Tuning a nanobody against deazaflavin-dependent nitroreductase

Target, deazaflavin-dependent nitroreductase: MSDFNKDIIEEFRTNNGTVSAMGFGRALVLVHSVGAKSGEPRINPLVALRDEDGWLIPASAGGSPKNPAWYYNLVAQPAIEIEYADDEGGISTAKVSARELTGAERDAAWKRFEERSEGFAKYQETAGDRVIPVFRLDPR

Starting nanobody: QLQLVESGGGLVQAGGSLRLSCTASGSDLDKGWFRQGPGKEREFVAVILPDDGNTYYVDSVKGRFTISRDNAKNTLYLQMNSLKSEDTAVYYCAAIDWWSVGTIYWGKGTRVTVSS

Co-folded model of the target and the binder:
């Protein structure tokens, strides 16, 4: 985890889920996963889109041709917990199942990311043959 | 392949100014500046977001530093005014995935020394 990740997690936890750095606001979720190889706990701050009772997260990795490590963690053990900024000005946790979207469902979610960020199409170009995965975090 | 090359570092007296440049190739990621002072961990300095051009700064540089970019030249700038000795650091250009906070690609760095 980079020192920047540690700073973001610290602000999230000490400021009721609000992170002013880089304009994240209340859009971050802290994804708790298990390292696919190590078995060690991992925490990744990710920007998520709210989707009814769930969340959408993209495995964008900045348009890298390789998936981020946390992608493999979620595939291997999809039953996870998240911390998120709730509607009451604090932090809540949720037990979720990470479900990798496919087909039309994935394409619809991808369009939502593109509507929020003009740069998402360029990520897919630089990712080459890697179709950037999208997970829905389904409450369980 | 993403490549980030910084330039413009040097020795400057307190109160002076420097302009750092970062030439990027191979990526349209969000760009920012970090720095690492002597004996310190690398810290965030400034970022400019691609969609709306909004800028964010660490509190210690607000009002003194200005981040900007020239998309036609694929170049990121950091204008540093009213420099203080505590601004002495190696400055790194960084390419950042806003959606995945831990995905950061680093340049080689350029040294800034502010003498009193």
């Amino acid at each position: 985890m980079s020192d920047f990740n540690k700073d973001i997690i610290e602000e999230f936890r000490t400021n009721n889920g609000t992170v002013s750095a880089m304009g994240f606001g209340r859009a971050l979720v802290l994804v708790h996963s298990v390292g696919a190889k190590s078995g060690e706990p991992r925490i990744n701050p990710l920007v998520a889109l709210r989707d009814e009772d769930g969340w959408l997260i993209p495995a964008s990795a900045g348009g890298s041709p390789k998936n981020p490590a946390w992608y493999y963690n979620l595939v291997a053990q999809p039953a996870i917990e998240i911390e998120y900024a709730d509607d009451e000005g604090g932090i809540s946790t949720a037990k979720v199942s990470a479900r990798e979207l496919t087909g039309a469902e994935r394409d619809a979610a991808w369009k939502r990311f593109e509507e929020r960020s003009e740069g998402f199409a360029k990520y897919q170009e630089t990712a080459g043959d890697r179709v950037i995965p999208v997970f829905r975090l389904d409450p369980r | 392949q993403l490549q980030l090359v910084e330039s413009g570092g040097g020795l400057v007296q307190a109160g002076g100014s420097l302009r750092l440049s970062c030439t990027a190739s191979g990526s349209d990621l969000d760009k920012g500046w970090f720095r690492q002072g002597p004996g310190k961990e690398r810290e965030f300095v400034a970022v400019i977001l691609p969609d709306d051009g909004n800028t964010y700064y660490v509190d210690s540089v607000k009002g003194r530093f200005t981040i900007s970019r020239d998309n036609a030249k694929n170049t990121l700038y950091l204008q540093m005014n009213s420099l203080k000795s505590e601004d002495t650091a190696v400055y790194y250009c960084a390419a950042i995935d806003w959606w995945s906070v831990g995905t950061i690609y680093w340049g080689k760095g350029t040294r800034v020394t502010v003498s009193s």

The target site includes a hydrophobic patch (F4, I8, M22, F24), a largely nonpolar pocket (V47, L49, P58, F113, F120) and a loop offering hydrogen bonds (S60 to G62). The binder engages these mainly through residues 96 to 105, in its CDR3 loop. Numbering is sequential along each chain, not by an antibody scheme.

All structures and effects here come from computer modelling, with nothing measured in the laboratory. Each step is compared with the parent, the best design so far, and only favorable changes are carried forward.

Step 1. What follows from changing W to V at position 99, in CDR3? Prediction: The change is computed to be strongly unfavorable. Binder W99 pairs its backbone with target V47 and rests against target V47, L49, P58, F113, R116, S117 and F120. With valine, the binder cannot be placed reliably, probably because so small a side chain leaves the pocket unfilled.

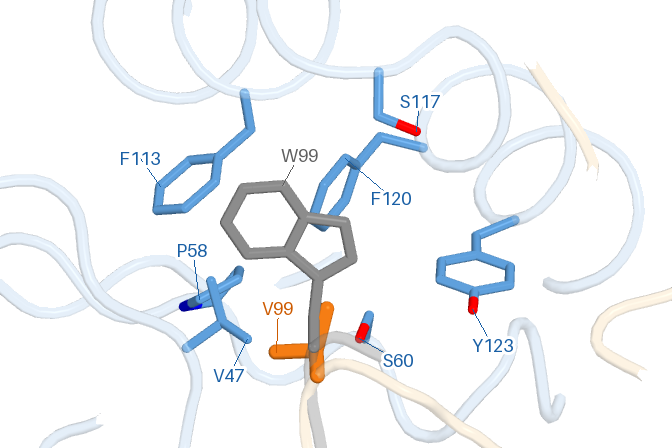
W to V at position 99, with the old side chain gray, the new one orange and target residues, including V47, F113 and F120, blue. These views use one predicted model apiece and draw its polar contacts as dashes; the text follows the consensus of the predictions, so the two can differ.

Step 2. How does the binder fare with W to Y at position 98 and G to S at position 102? Prediction: The computed effect is neutral. Tyrosine still meets target F24 and V47, while the hydrogen bond shifts from the backbone of target M22 to G23. Binder S102 lacks glycine's bond to target N5, and binder residues 103 to 105 lose contacts, at no evident net cost.

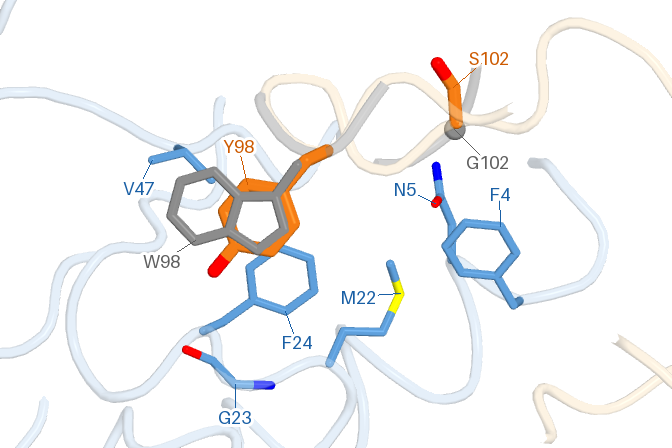
W to Y at position 98 and G to S at position 102, near target N5, M22 and F24.

Step 3. What does V to P at position 101 do? Prediction: The change is computed to be favorable and enters the parent. Proline keeps valine's contacts with target F4, I8 and F24 but gives up P45. Contacts alone do not explain the gain; the ring may hold CDR3 in a suitable shape.

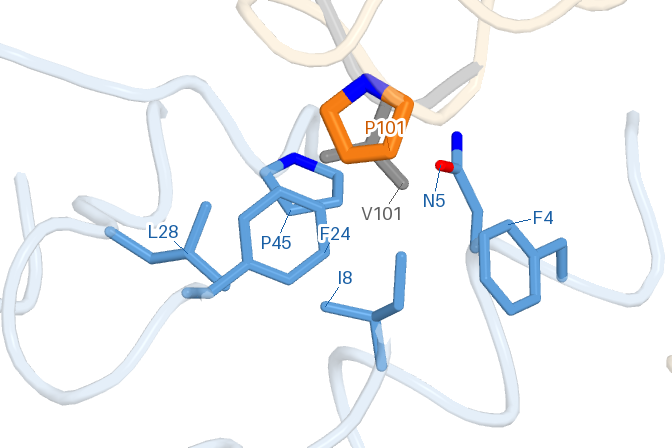
V to P at position 101, beside target F4, I8, F24 and P45.

Step 4. What about L to V at position 29, in CDR1, with P to L at position 101? Prediction: The predicted effect is strongly negative. The shorter binder V29 keeps target Y123 but loses G62. Binder L101 reaches target P45, while binder G102 loses its hydrogen bond to target N5. Either change could be responsible.

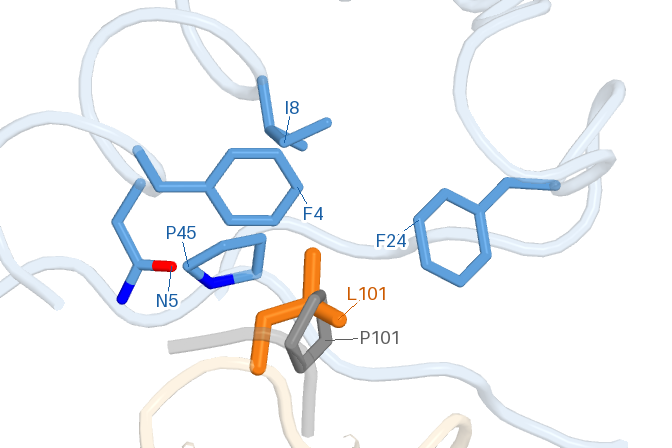
P to L at position 101, with target F4, N5 and P45.

Step 5. What comes of Y to W at position 56, beside CDR2, with D to N at position 97? Prediction: The pair is computed to be highly unfavorable. Either ring at binder position 56 lies against target M22 and G23. Binder D97 hydrogen-bonds to target S60, Y123 and the backbone of A61 and G62, whereas asparagine keeps only the S60 bond. This suggests the site prefers a carboxylate, with its two accepting oxygens, though neither change is tested alone.

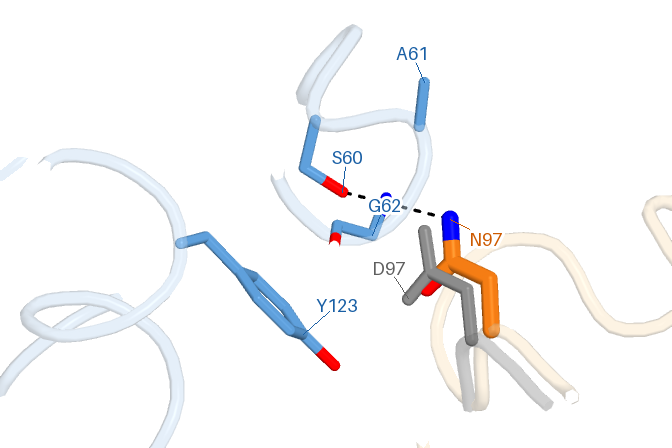
D to N at position 97, among target S60, A61, G62 and Y123.

Step 6. What happens with P to I at position 101 and Y to V at position 105? Prediction: The predicted effect is large and negative. Like leucine, isoleucine adds target P45 as the bond from binder G102 to target N5 disappears. Valine also forfeits binder Y105's hydrogen bond to the backbone of target A61. Extra nonpolar contact apparently cannot offset the losses.

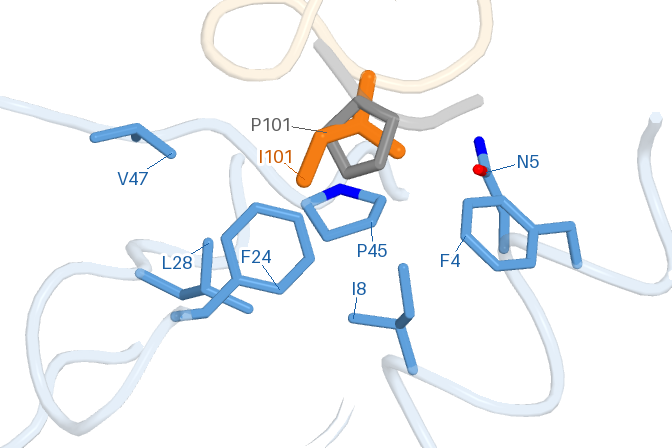
P to I at position 101, near target N5, I8, F24 and P45.

Step 7. How do Y to F at position 56 and I to Q at position 104 compare with the parent? Prediction: They are computed to be unfavorable. Binder F56 still touches target M22 and G23, and binder Q104 still touches target F4, so the contacts offer no explanation. The missing hydroxyl, or a polar amide against an aromatic ring, may matter.

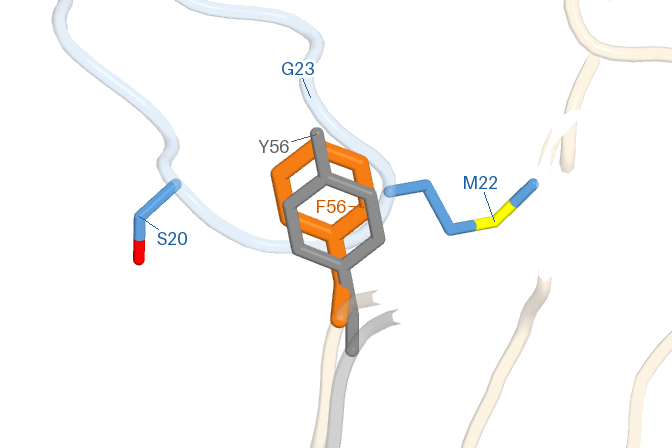
Y to F at position 56, beside target S20, M22 and G23.

Step 8. What results from W to L at position 98 with P to M at position 101? Prediction: The computed effect is strongly negative. In the parent, these two residues together cover target F4, I8, M22, F24 and V47; afterward, no dependable arrangement emerges. Losing an aromatic face, the loop's rigidity or both is a plausible cause.

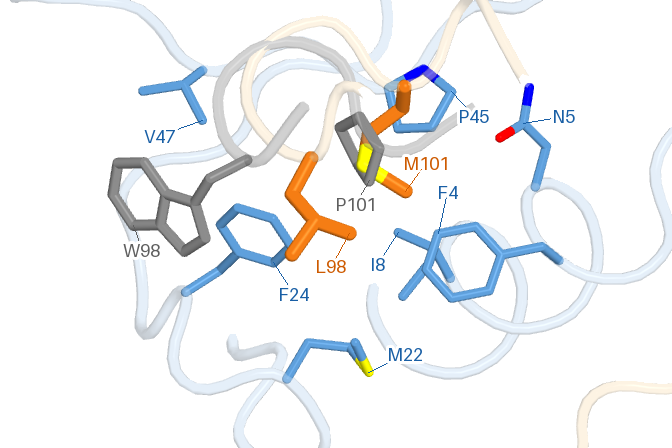
W to L at position 98 and P to M at position 101, with target F4, M22 and F24.

Step 9. What about I to P at position 96 and T to I at position 103? Prediction: The combination is computed to be very unfavorable. Binder position 96 retains target M22, and binder I103 adds target P68 to A61, so the contacts do not account for it. Proline may distort the base of CDR3, or threonine's hydroxyl may be missed.

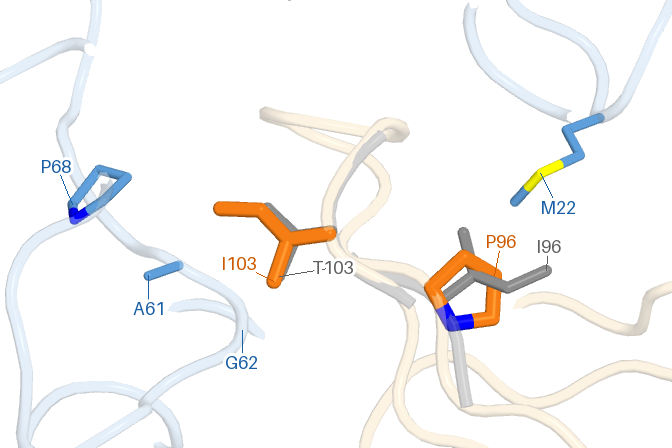
I to P at position 96 and T to I at position 103, near target M22, A61 and P68.

Step 10. What does W to Y at position 98 do alone? Prediction: It is computed to be neutral. Tyrosine preserves the packing against target M22, F24 and V47 without tryptophan's hydrogen bond to the M22 backbone. The aromatic surface seems to matter more than that bond.

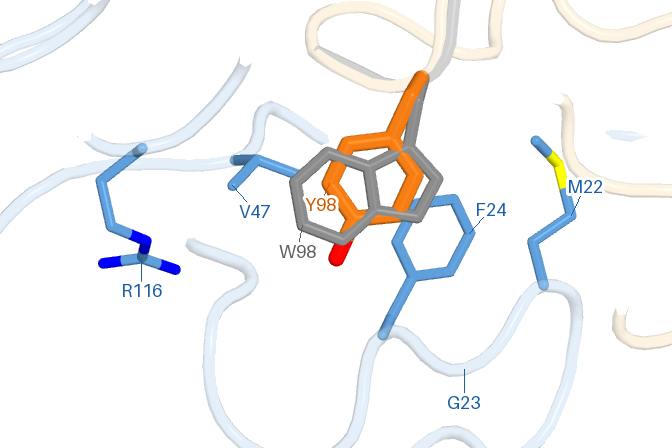
W to Y at position 98, beside target M22, F24 and V47.

Step 11. How does S to G at position 100 turn out? Prediction: The predicted effect is strongly negative. Binder S100 only grazes target P45, L46 and W70, yet glycine leaves the binder's placement uncertain. Such light contacts hardly explain this; glycine may make the loop too flexible next to binder W99.

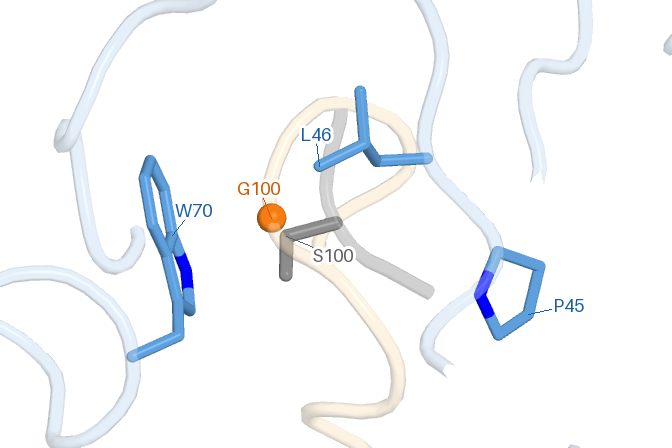
S to G at position 100, with target P45, L46 and W70.

Step 12. What if P to W at position 50, in CDR2, accompanies W to Y at position 98? Prediction: The predicted effect is positive, and both changes join the parent. Binder Y98 behaves as in step 10, where it is neutral, which points to binder W50, alone or in combination. Neither residue at position 50 holds a steady target contact, so the benefit is presumably indirect.

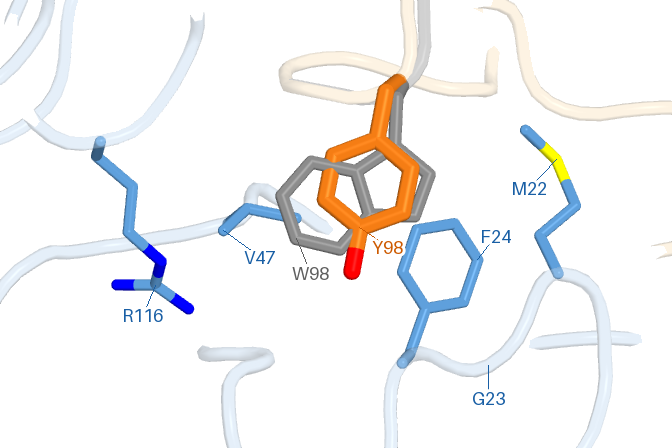
W to Y at position 98, near target M22, G23, F24 and V47.

Step 13. What follows from D to N at position 28 and S to D at position 100? Prediction: The pair is computed to be favorable and is carried forward. Binder N28 stays against target K122 and adds packing and a hydrogen bond to the backbone of target G119. Binder D100 replaces serine's glancing contacts with packing on target L46 and a hydrogen bond to W70, whose indole NH suits a carboxylate. Either change may supply the gain.

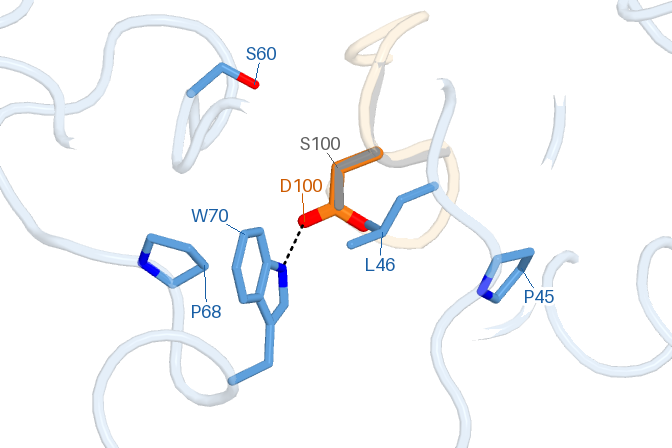
S to D at position 100, beside target L46 and W70.

Step 14. What is the effect of G to N at position 26 with Y to L at position 105? Prediction: It is computed to be neutral. Binder G26 only brushes target T126, binder Y105 bonds to the backbone of target A61, and neither replacement keeps a lasting contact. That bond looks dispensable, hinting that step 6 suffers more from replacing proline.

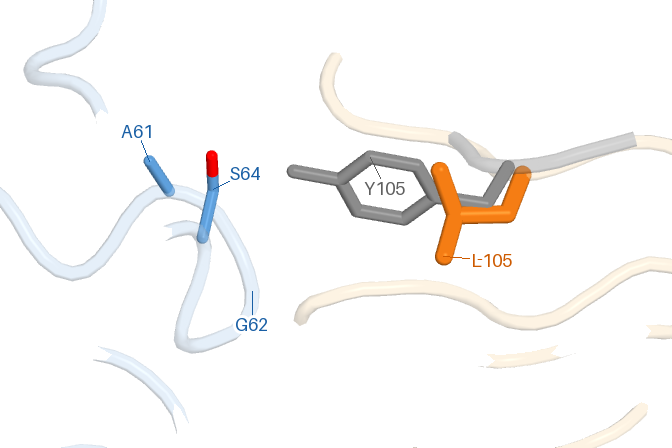
Y to L at position 105, near target A61, G62 and S64.

Step 15. How do D to L at position 100 and I to M at position 104 fare? Prediction: The predicted effect is large and negative. In the parent these positions engage target L46, W70 and F4; the variant yields no trustworthy complex. Leucine cannot accept the hydrogen bond from target W70, a likely cost, although methionine may contribute.

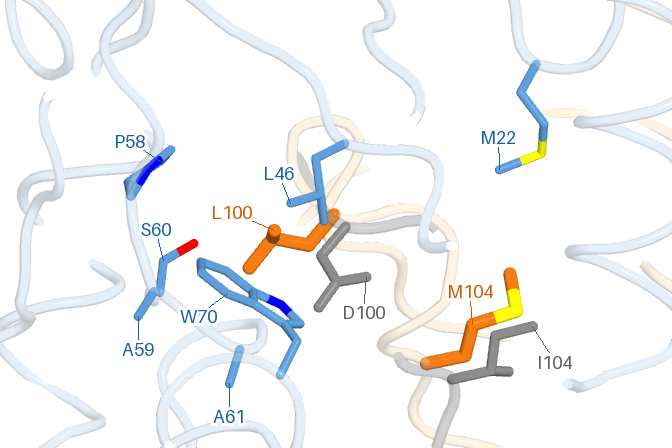
D to L at position 100 and I to M at position 104, with target L46, S60 and W70.

Step 16. What does Y to F at position 98 do? Prediction: The computed effect is neutral, so tyrosine stays. Phenylalanine keeps target F24 and V47 and also touches M22. The hydroxyl appears unnecessary, consistent with a mainly aromatic role.

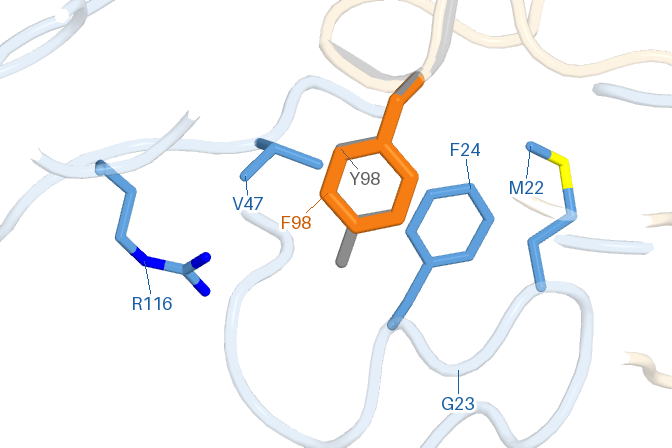
Y to F at position 98, among target M22, F24 and V47.

Step 17. What comes of N to T at position 28 with G to S at position 102? Prediction: The pair is computed to be neutral, and the parent stands. Threonine reproduces asparagine's contacts with target G119 and K122, including the hydrogen bond. Serine trades glycine's bond to target N5 for one to target N44 and contact with M1, possibly an even exchange.

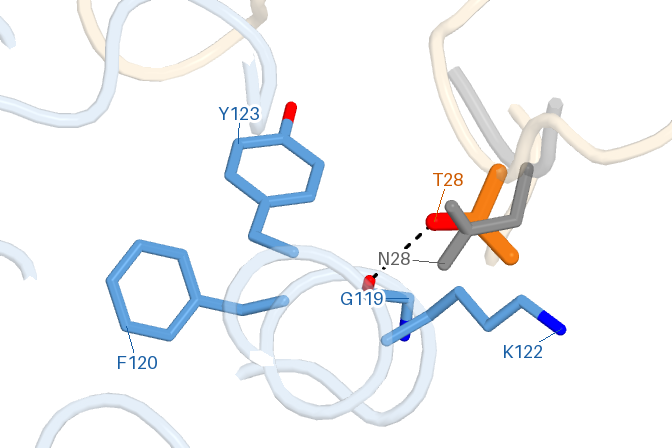
N to T at position 28, beside target G119 and K122.

The best design comes from step 13. It carries D to N at position 28, P to W at position 50, W to Y at position 98, S to D at position 100 and V to P at position 101. Together these are computed to be strongly favorable relative to the start, with a confidently modelled interface.

Final nanobody: QLQLVESGGGLVQAGGSLRLSCTASGSNLDKGWFRQGPGKEREFVAVILWDDGNTYYVDSVKGRFTISRDNAKNTLYLQMNSLKSEDTAVYYCAAIDYWDPGTIYWGKGTRVTVSS

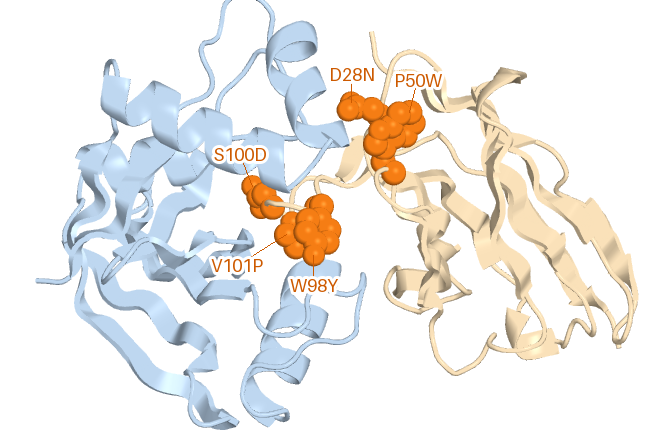
The final complex, with the target pale blue, the binder pale orange and side chains that differ from the start as orange spheres.

The predictions favor an interface carried by binder positions 97 to 101. They favor D97 for hydrogen bonds to the target's S60 loop and Y123, an aromatic ring (W, Y or F) at 98 against target F24 and V47, and W99 in the nonpolar pocket. They also prefer a small polar residue at 100, with aspartate reaching target W70, and proline at 101 against the hydrophobic patch. Elsewhere on the binder, N or T at 28 suits the backbone of target G119, and W50 appears to help indirectly, while positions 102 and 105 tolerate some variation.

The predictions most clearly disfavor valine at binder position 99 and glycine at 100. Paired changes also argue, less certainly, against replacing D97 or P101, putting leucine at 98 or 100, or placing proline at 96. Added contacts alone are a poor guide to predicted binding, since several variants gain them and still fare far worse.